The target is a four helix bundle protein from Bacteroidota.

Target sequence: MNNEQMSNNIILDKTYSFAVLMVRRSQKLVSEKKEYVLSKQILRSGTSIGANTEEAVGGISKKDFIAKLSIAYKEARETKYWLRILKDTGYISENEFQKYYTQSLILQEAIYKRECQTTKHI

Starting binder sequence: MSEEEERKFNRELYEFLKELIEDEIEDYEPENKEDDKFIKKIIKALRKTLKKMEEILDDDSSSAEEFDIEMERALFLLRLLKRILERAER

Predicted complex (target, then binder):
């Protein structure tokens, strides 16, 4: 497995794991808090990070790869916004917020690095 | 979340962050000697912070708050490093 393949596998794995966490958090908002609006927002944005990363890796051009990763990056930024609202409105604890928010930040850094690596070779 | 579950989650988060930091350091190639000294200090601080995070995770008496503080420090240093490296490449 070459370095490019290994780097893609890392962001695929981590964005998928984060998507699962967002699904589970959304399910808890619905079942335990009866919150149906913000739960849909974080579900969509939180799972879209991995969905767009999958599309990027599955594409055949470097421009398409960069474009899809840029969308994944924006979805991570949107997810952080929803997490702040959920914390500030008391739907998630400060501890849960720190875990999810930190993971989303780390994902953004990983995605941005892959974009930059690919841009350097264009 | 139980203390055991939180420790497991924190270890997974630590491993992910460590991987990112080491990949960033590995890709760094010194090009500007004036910046190298400062960059090396940031890298040293990152490695020290990662080591402290691991020590906290391995110490059953340490708290999740101690880990969170070091995690925030590592993220700050990583973002600072990336910002400086981006300036050097312009």
């Amino acid at each position: 497995m070459n370095n490019e393949q290994m780097s893609n596998n890392i962001i695929l794995d981590k964005t998928y794991s984060f998507a699962v966490l967002m699904v589970r958090r959304s399910q808890k908002l619905v079942s335990e808090k009866k919150e149906y609006v913000l739960s849909k927002q974080i579900l969509r944005s939180g799972t879209s990070i991995g969905a767009n990363t999958e599309e990027a890796v599955g594409g055949i051009s470097k421009k398409d790869f960069i474009a899809k990763l840029s969308i994944a990056y924006k979805e991570a930024r949107e997810t952080k916004y929803w997490l702040r609202i959920l914390k500030d409105t008391g739907y998630i604890s400060e501890n849960e917020f720190q875990k999810y928010y930190t993971q989303s930040l780390i994902l953004q850094e990983a995605i941005y690095k892959r974009e930059c690596q690919t841009t350097k070779h264009i | 979340m139980s203390e055991e579950e939180e420790r497991k989650f924190n270890r997974e988060l630590y491993e992910f962050l460590k991987e990112l930091i080491e990949d960033e350091i590995e890709d760094y190639e010194p090009e500007n000697k004036e910046d190298d000294k400062f960059i090396k200090k940031i890298i040293k601080a990152l490695r020290k912070t990662l080591k402290k995070m691991e020590e906290i995770l391995d110490d059953d008496s340490s708290s999740a708050e101690e880990f969170d503080i070091e995690m925030e420090r590592a993220l700050f240093l990583l973002r600072l490093l990336k910002r400086i490296l981006e300036r050097a490449e312009r």

All structures and binding outcomes here came from prediction, and none was measured.

In round 1, F9Y/F16E lowered predicted affinity relative to the starting design, the first incumbent. In the binder's first helix, F9 had rested against target K99, and F16 against target I10, K14, I106, L107 and A110. The variant had no reliable pose, but a charge on that largely hydrophobic patch was a plausible cause.

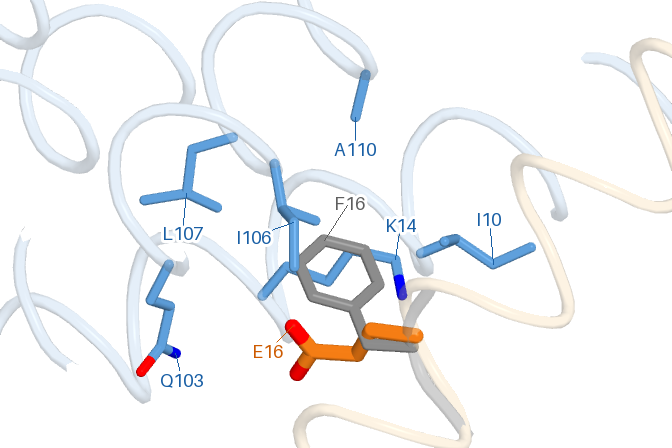
F16E (old side chain gray, new one orange) beside target I10, K14, I106, L107 and A110 (blue). Dashes in these pictures mark polar contacts in a single prediction; the text follows the consensus of the predictions, so the two can differ.

With E6K/L20F applied in round 2, modelled binding was reduced. Binder E6 had hydrogen-bonded to target N95 and formed a salt bridge with K99, while binder L20 touched target I106 and A110. Charge repulsion or crowding by the ring could have been responsible, though no dependable pose emerged to show either.

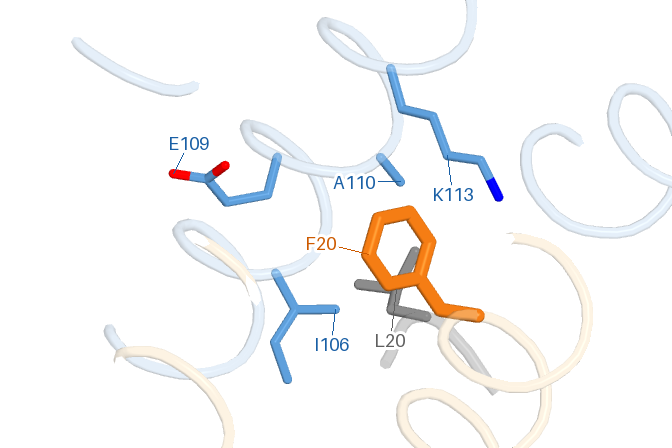
L20F beside target I106, A110 and K113.

In round 3, E6Q/D27Q/L75V weakened predicted recognition. It removed the binder acids paired with target K99 and K113, and shortened a leucine in the binder's third helix that had lain against target T102 and L105. The variant's placement was uncertain, and the three effects could not be separated.

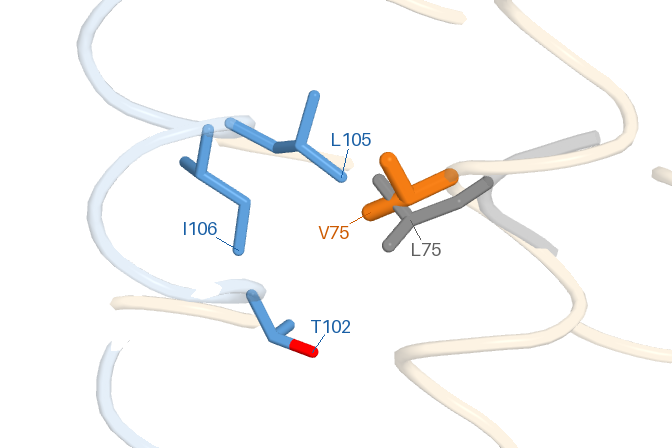
L75V beside target T102, L105 and I106.

For round 4's E6W/E72Q variant, computed affinity declined, and no trustworthy pose was found. Binder E72 had only grazed target Q98, so the likelier cost was trading E6's salt bridge to target K99 for a bulky, uncharged ring.

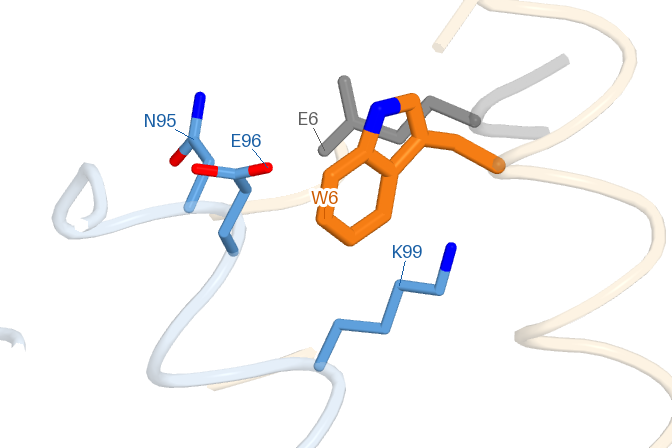
E6W beside target N95, E96 and K99.

The predicted effect of F16D/E72P in round 5 was a reduction in binding. An acid again replaced the binder's ring at the patch around target I106, and proline risked distorting the binder's third helix. Either could explain why the model found no convincing arrangement.

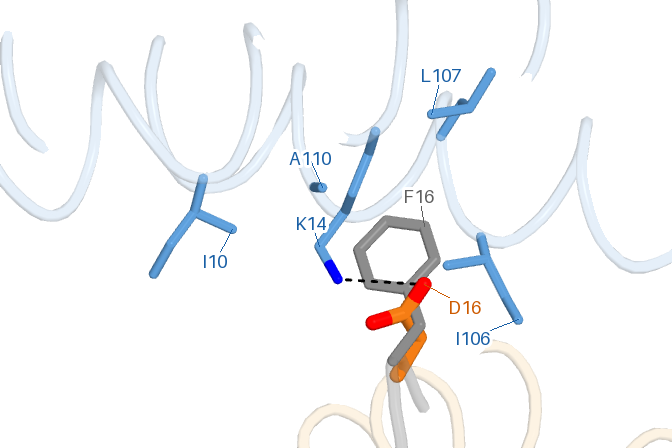
F16D beside target I10, K14, I106, L107 and A110.

As a result of F16H/E24D in round 6, predicted affinity fell and the pose became uncertain. Histidine kept a ring at binder position 16, but a smaller, more polar one. Aspartate kept the charge that had paired binder E24 with target K113, but had less reach.

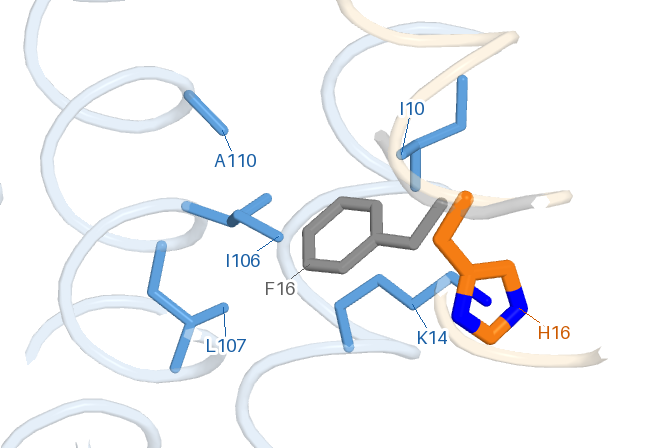
F16H, laid onto the earlier design's pose, beside target I10, K14, I106, L107 and A110.

With F9K/E86D in round 7, expected binding was reduced. The edits put a positive charge where binder F9 had met target K99, and shortened the binder acid hydrogen-bonded to target Y112. Repulsion and lost reach were both possible, but there was no reliable pose to check.

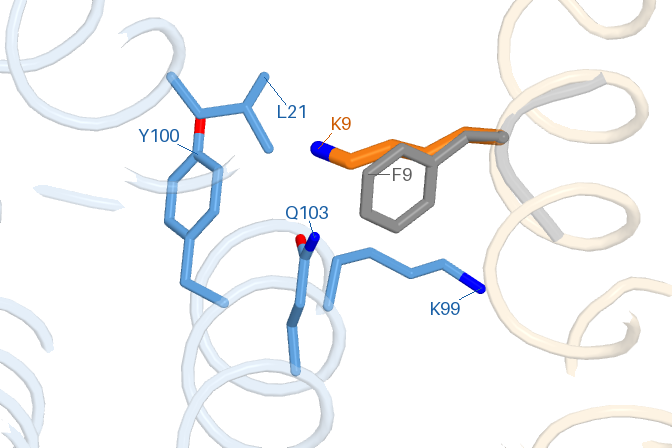
F9K, laid onto the earlier design's pose, beside target L21, K99, Y100 and Q103.

In round 8, E24H/M71L made predicted recognition deteriorate. Binder position 24 gave up the acid that paired with target K113, and a branched leucine replaced the flexible methionine against target T102. The complex could not be modelled with confidence, leaving the blame unassigned.

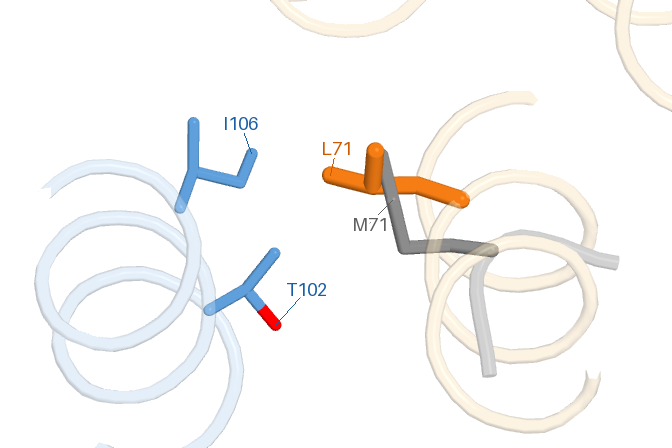
M71L beside target T102 and I106.

For round 9's L13Q/I84A variant, predicted affinity improved, making it the incumbent. Binder Q13 lay against target Q103 and I106 just as leucine had, and binder position 84 had no lasting target contact before or after. Binder L17 and L20 actually lost their packing on target I106, so the contacts did not explain the gain.

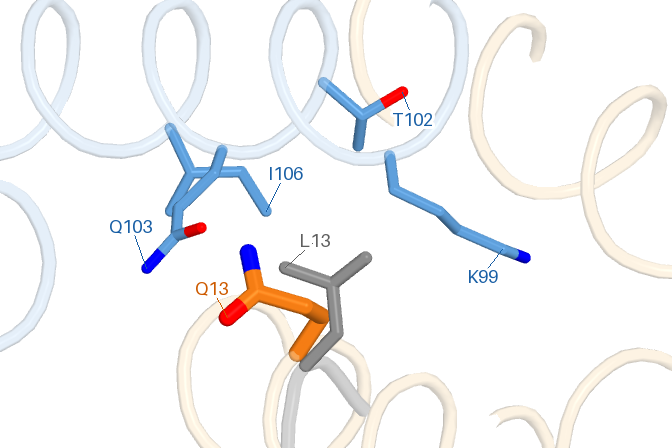
L13Q beside target K99, T102, Q103 and I106.

The computed effect of F9Y/L17F/E24L in round 10 was about neutral, so the incumbent stayed. Binder Y9 hydrogen-bonded to the backbone of target K99, binder F17 reached target T102 and I106, and binder L24 leaned on target K113 without the former salt bridge. The pose shifted: binder Q13 gained hydrogen bonds, while E6 and N10 lost their links to target K99. The gains and losses may have cancelled.

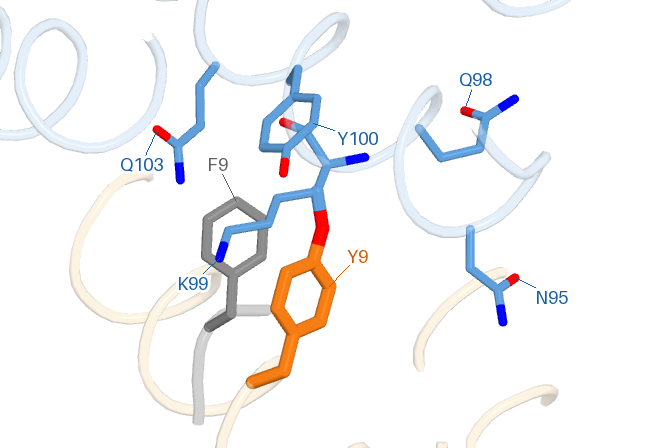
F9Y beside target K99, Y100 and Q103.

As a result of D68Q in round 11, predicted affinity dropped and the pose was no longer dependable. D68, in the binder's third helix, had formed a salt bridge with target K99. Since this edit came alone, it suggested that a neutral amide could not stand in for that acid.

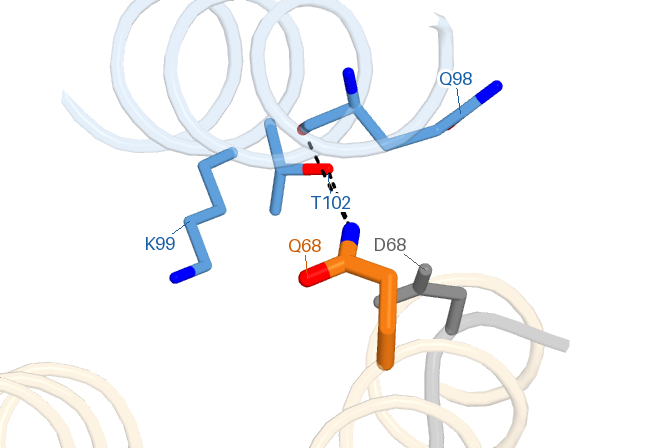
D68Q beside target Q98, K99 and T102.

With E6Q/D68S in round 12, modelled binding was greatly reduced, with no credible pose. Both binder acids that had paired with target K99 were gone. The larger drop fitted the idea that this lysine needed negative partners.

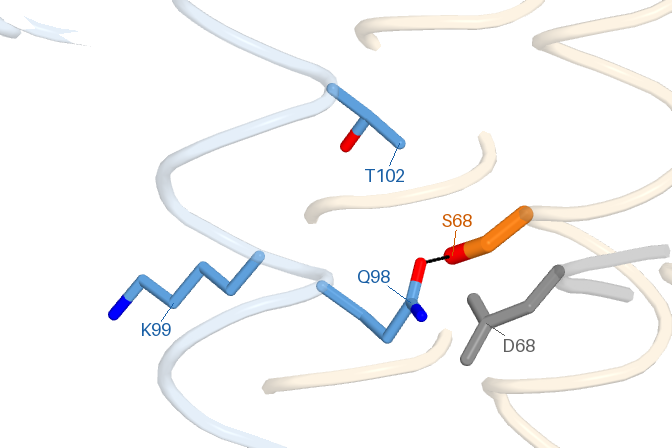
D68S beside target Q98, K99 and T102.

In round 13, E6D/F16L/L20M sharply worsened predicted recognition and left the placement unresolved. All three edits were chemically mild. Still, a shorter acid might have missed target K99, leucine might have underfilled the patch around target I10 and I106, and methionine might have fitted target A110 less well.

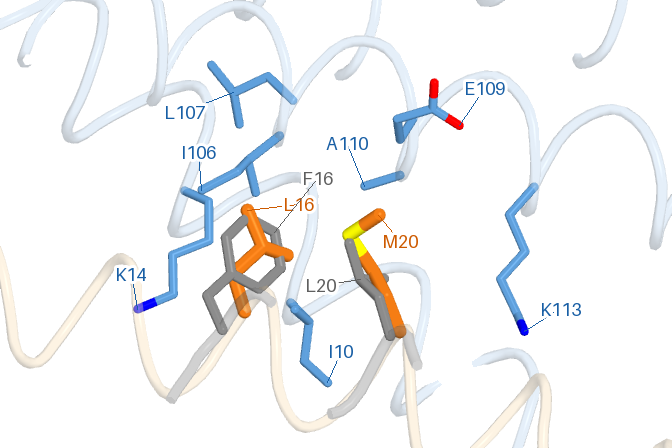
F16L and L20M beside target I10, K14, I106, L107 and A110.

For round 14's Q13S/E22L/R83D variant, computed affinity improved, and all three edits were carried forward. Binder S13 swapped packing against target Q103 and I106 for a hydrogen bond to Q103. Binder positions 22 and 83 made no persistent target contact in either form, so the source of the gain was unclear.

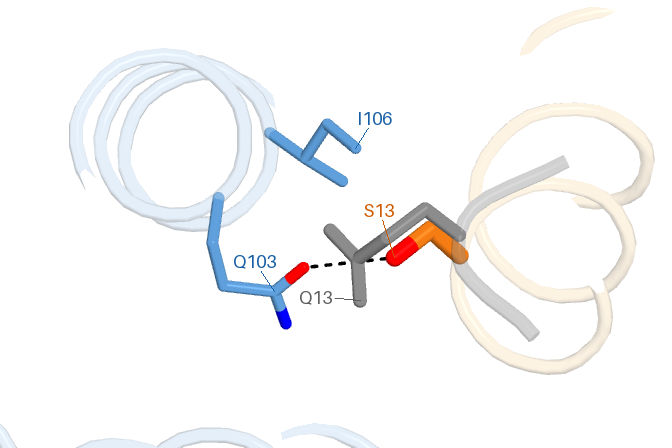
Q13S beside target Q103 and I106.

The predicted effect of F9M/E72H in round 15 was an improvement, giving a new incumbent. Binder F9 had touched target L21, K99 and Q103, whereas M9 settled against K99 and Y100. Binder H72 turned a glancing contact with target Q98 into a hydrogen bond, and binder M1 also reached target K99. Either edit could have helped.

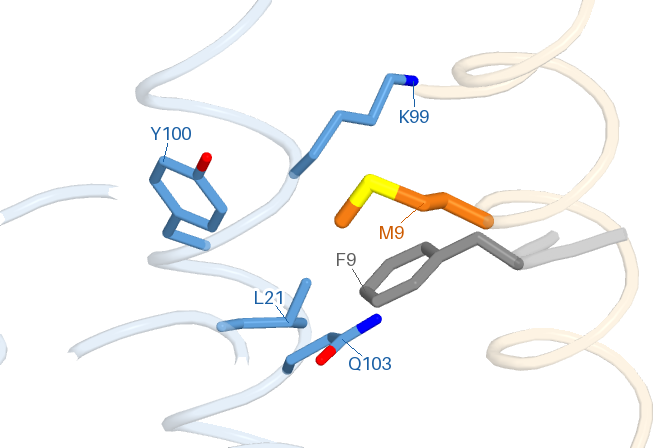
F9M beside target L21, K99, Y100 and Q103.

As a result of S13Q in round 16, predicted affinity rose, and the edit was kept. By then binder S13 only brushed target Q103 and I106. The longer glutamine hydrogen-bonded to target Q103 and the K99 backbone and lay against T102 and I106, which apparently outweighed binder M9 leaving target Y100. This hinted that round 14's gain had come from its other edits, though the background had since changed.

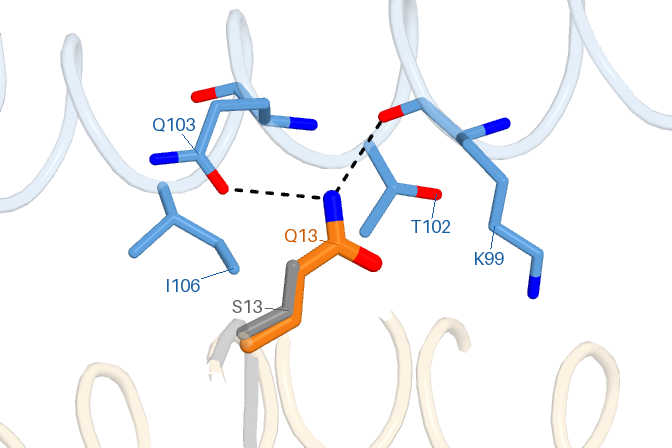
S13Q beside target K99, T102, Q103 and I106.

With A64D/L78F in round 17, modelled binding was enhanced, and the variant became the incumbent. Binder position 64, previously without a steady contact, added a salt bridge to target K99, while binder F78 rested on target E109 as leucine had. Binder R79 gained contacts with target Y73 and E109, and binder F16 with target I10, although binder H72 lost its bond to target Q98. The extra acid was an appealing explanation, but was never tested alone.

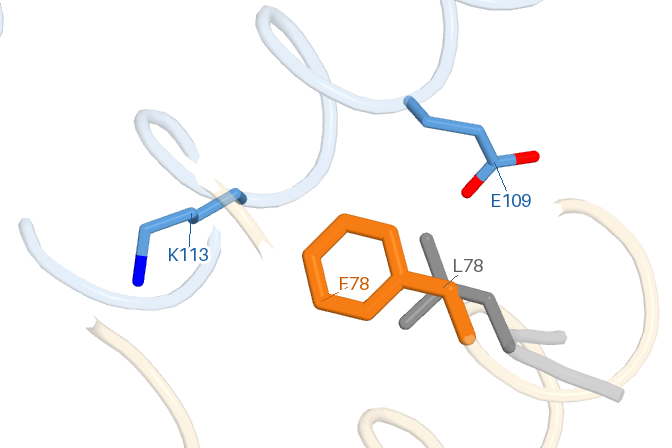
L78F beside target E109 and K113.

In round 18, L75V/K82L severely weakened predicted recognition. Binder L75 had sat against target L105 and I106, whereas valine scarcely reached T102 and L105. Binder L82 still touched target E109 and K113, but lacked the lysine's salt bridge and backbone hydrogen bond to E109. The pose shifted, pulling binder Q13 off target T102 and I106, and both edits may have contributed.

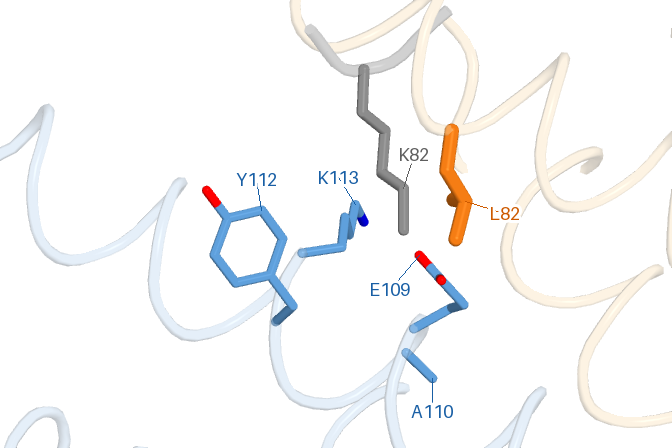
K82L beside target E109, Y112 and K113.

The best design overall was round 17's, carrying F9M/L13Q/E22L/A64D/E72H/L78F/R83D/I84A. It was predicted to bind far better than the start, with a confidently modelled interface.

Final binder sequence: MSEEEERKMNREQYEFLKELILDEIEDYEPENKEDDKFIKKIIKALRKTLKKMEEILDDDSSSDEEFDIEMHRALFLFRLLKDALERAER

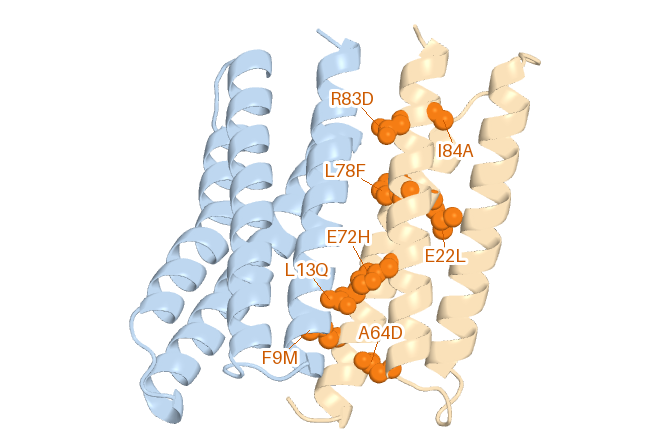
The whole final complex, with the target pale blue, the binder pale orange and side chains that differ from the start as orange spheres.

For this target, the predictions favored acids around its K99, with D68 the best-supported binder residue and D64 and E6 nearby. They also favored glutamine over serine at binder position 13, where it could both hydrogen-bond to target Q103 and lie against T102 and I106.

The hydrophobic center appeared to suit binder F16 on target I10, I106, L107 and A110, supported by binder L20, M71 and L75. Further along, the favored design offered binder R79 and K82 to target E109, and binder acids at 23, 24, 83, 86 and 89 to target K113, Y112 and K120.

The predictions argued against removing the acids near target K99 or adding lysines there, putting smaller or polar residues at binder position 16, shortening binder L75, and neutralizing binder K82. Apart from D68Q, those warnings rested on combined edits, so they are less certain for any single position.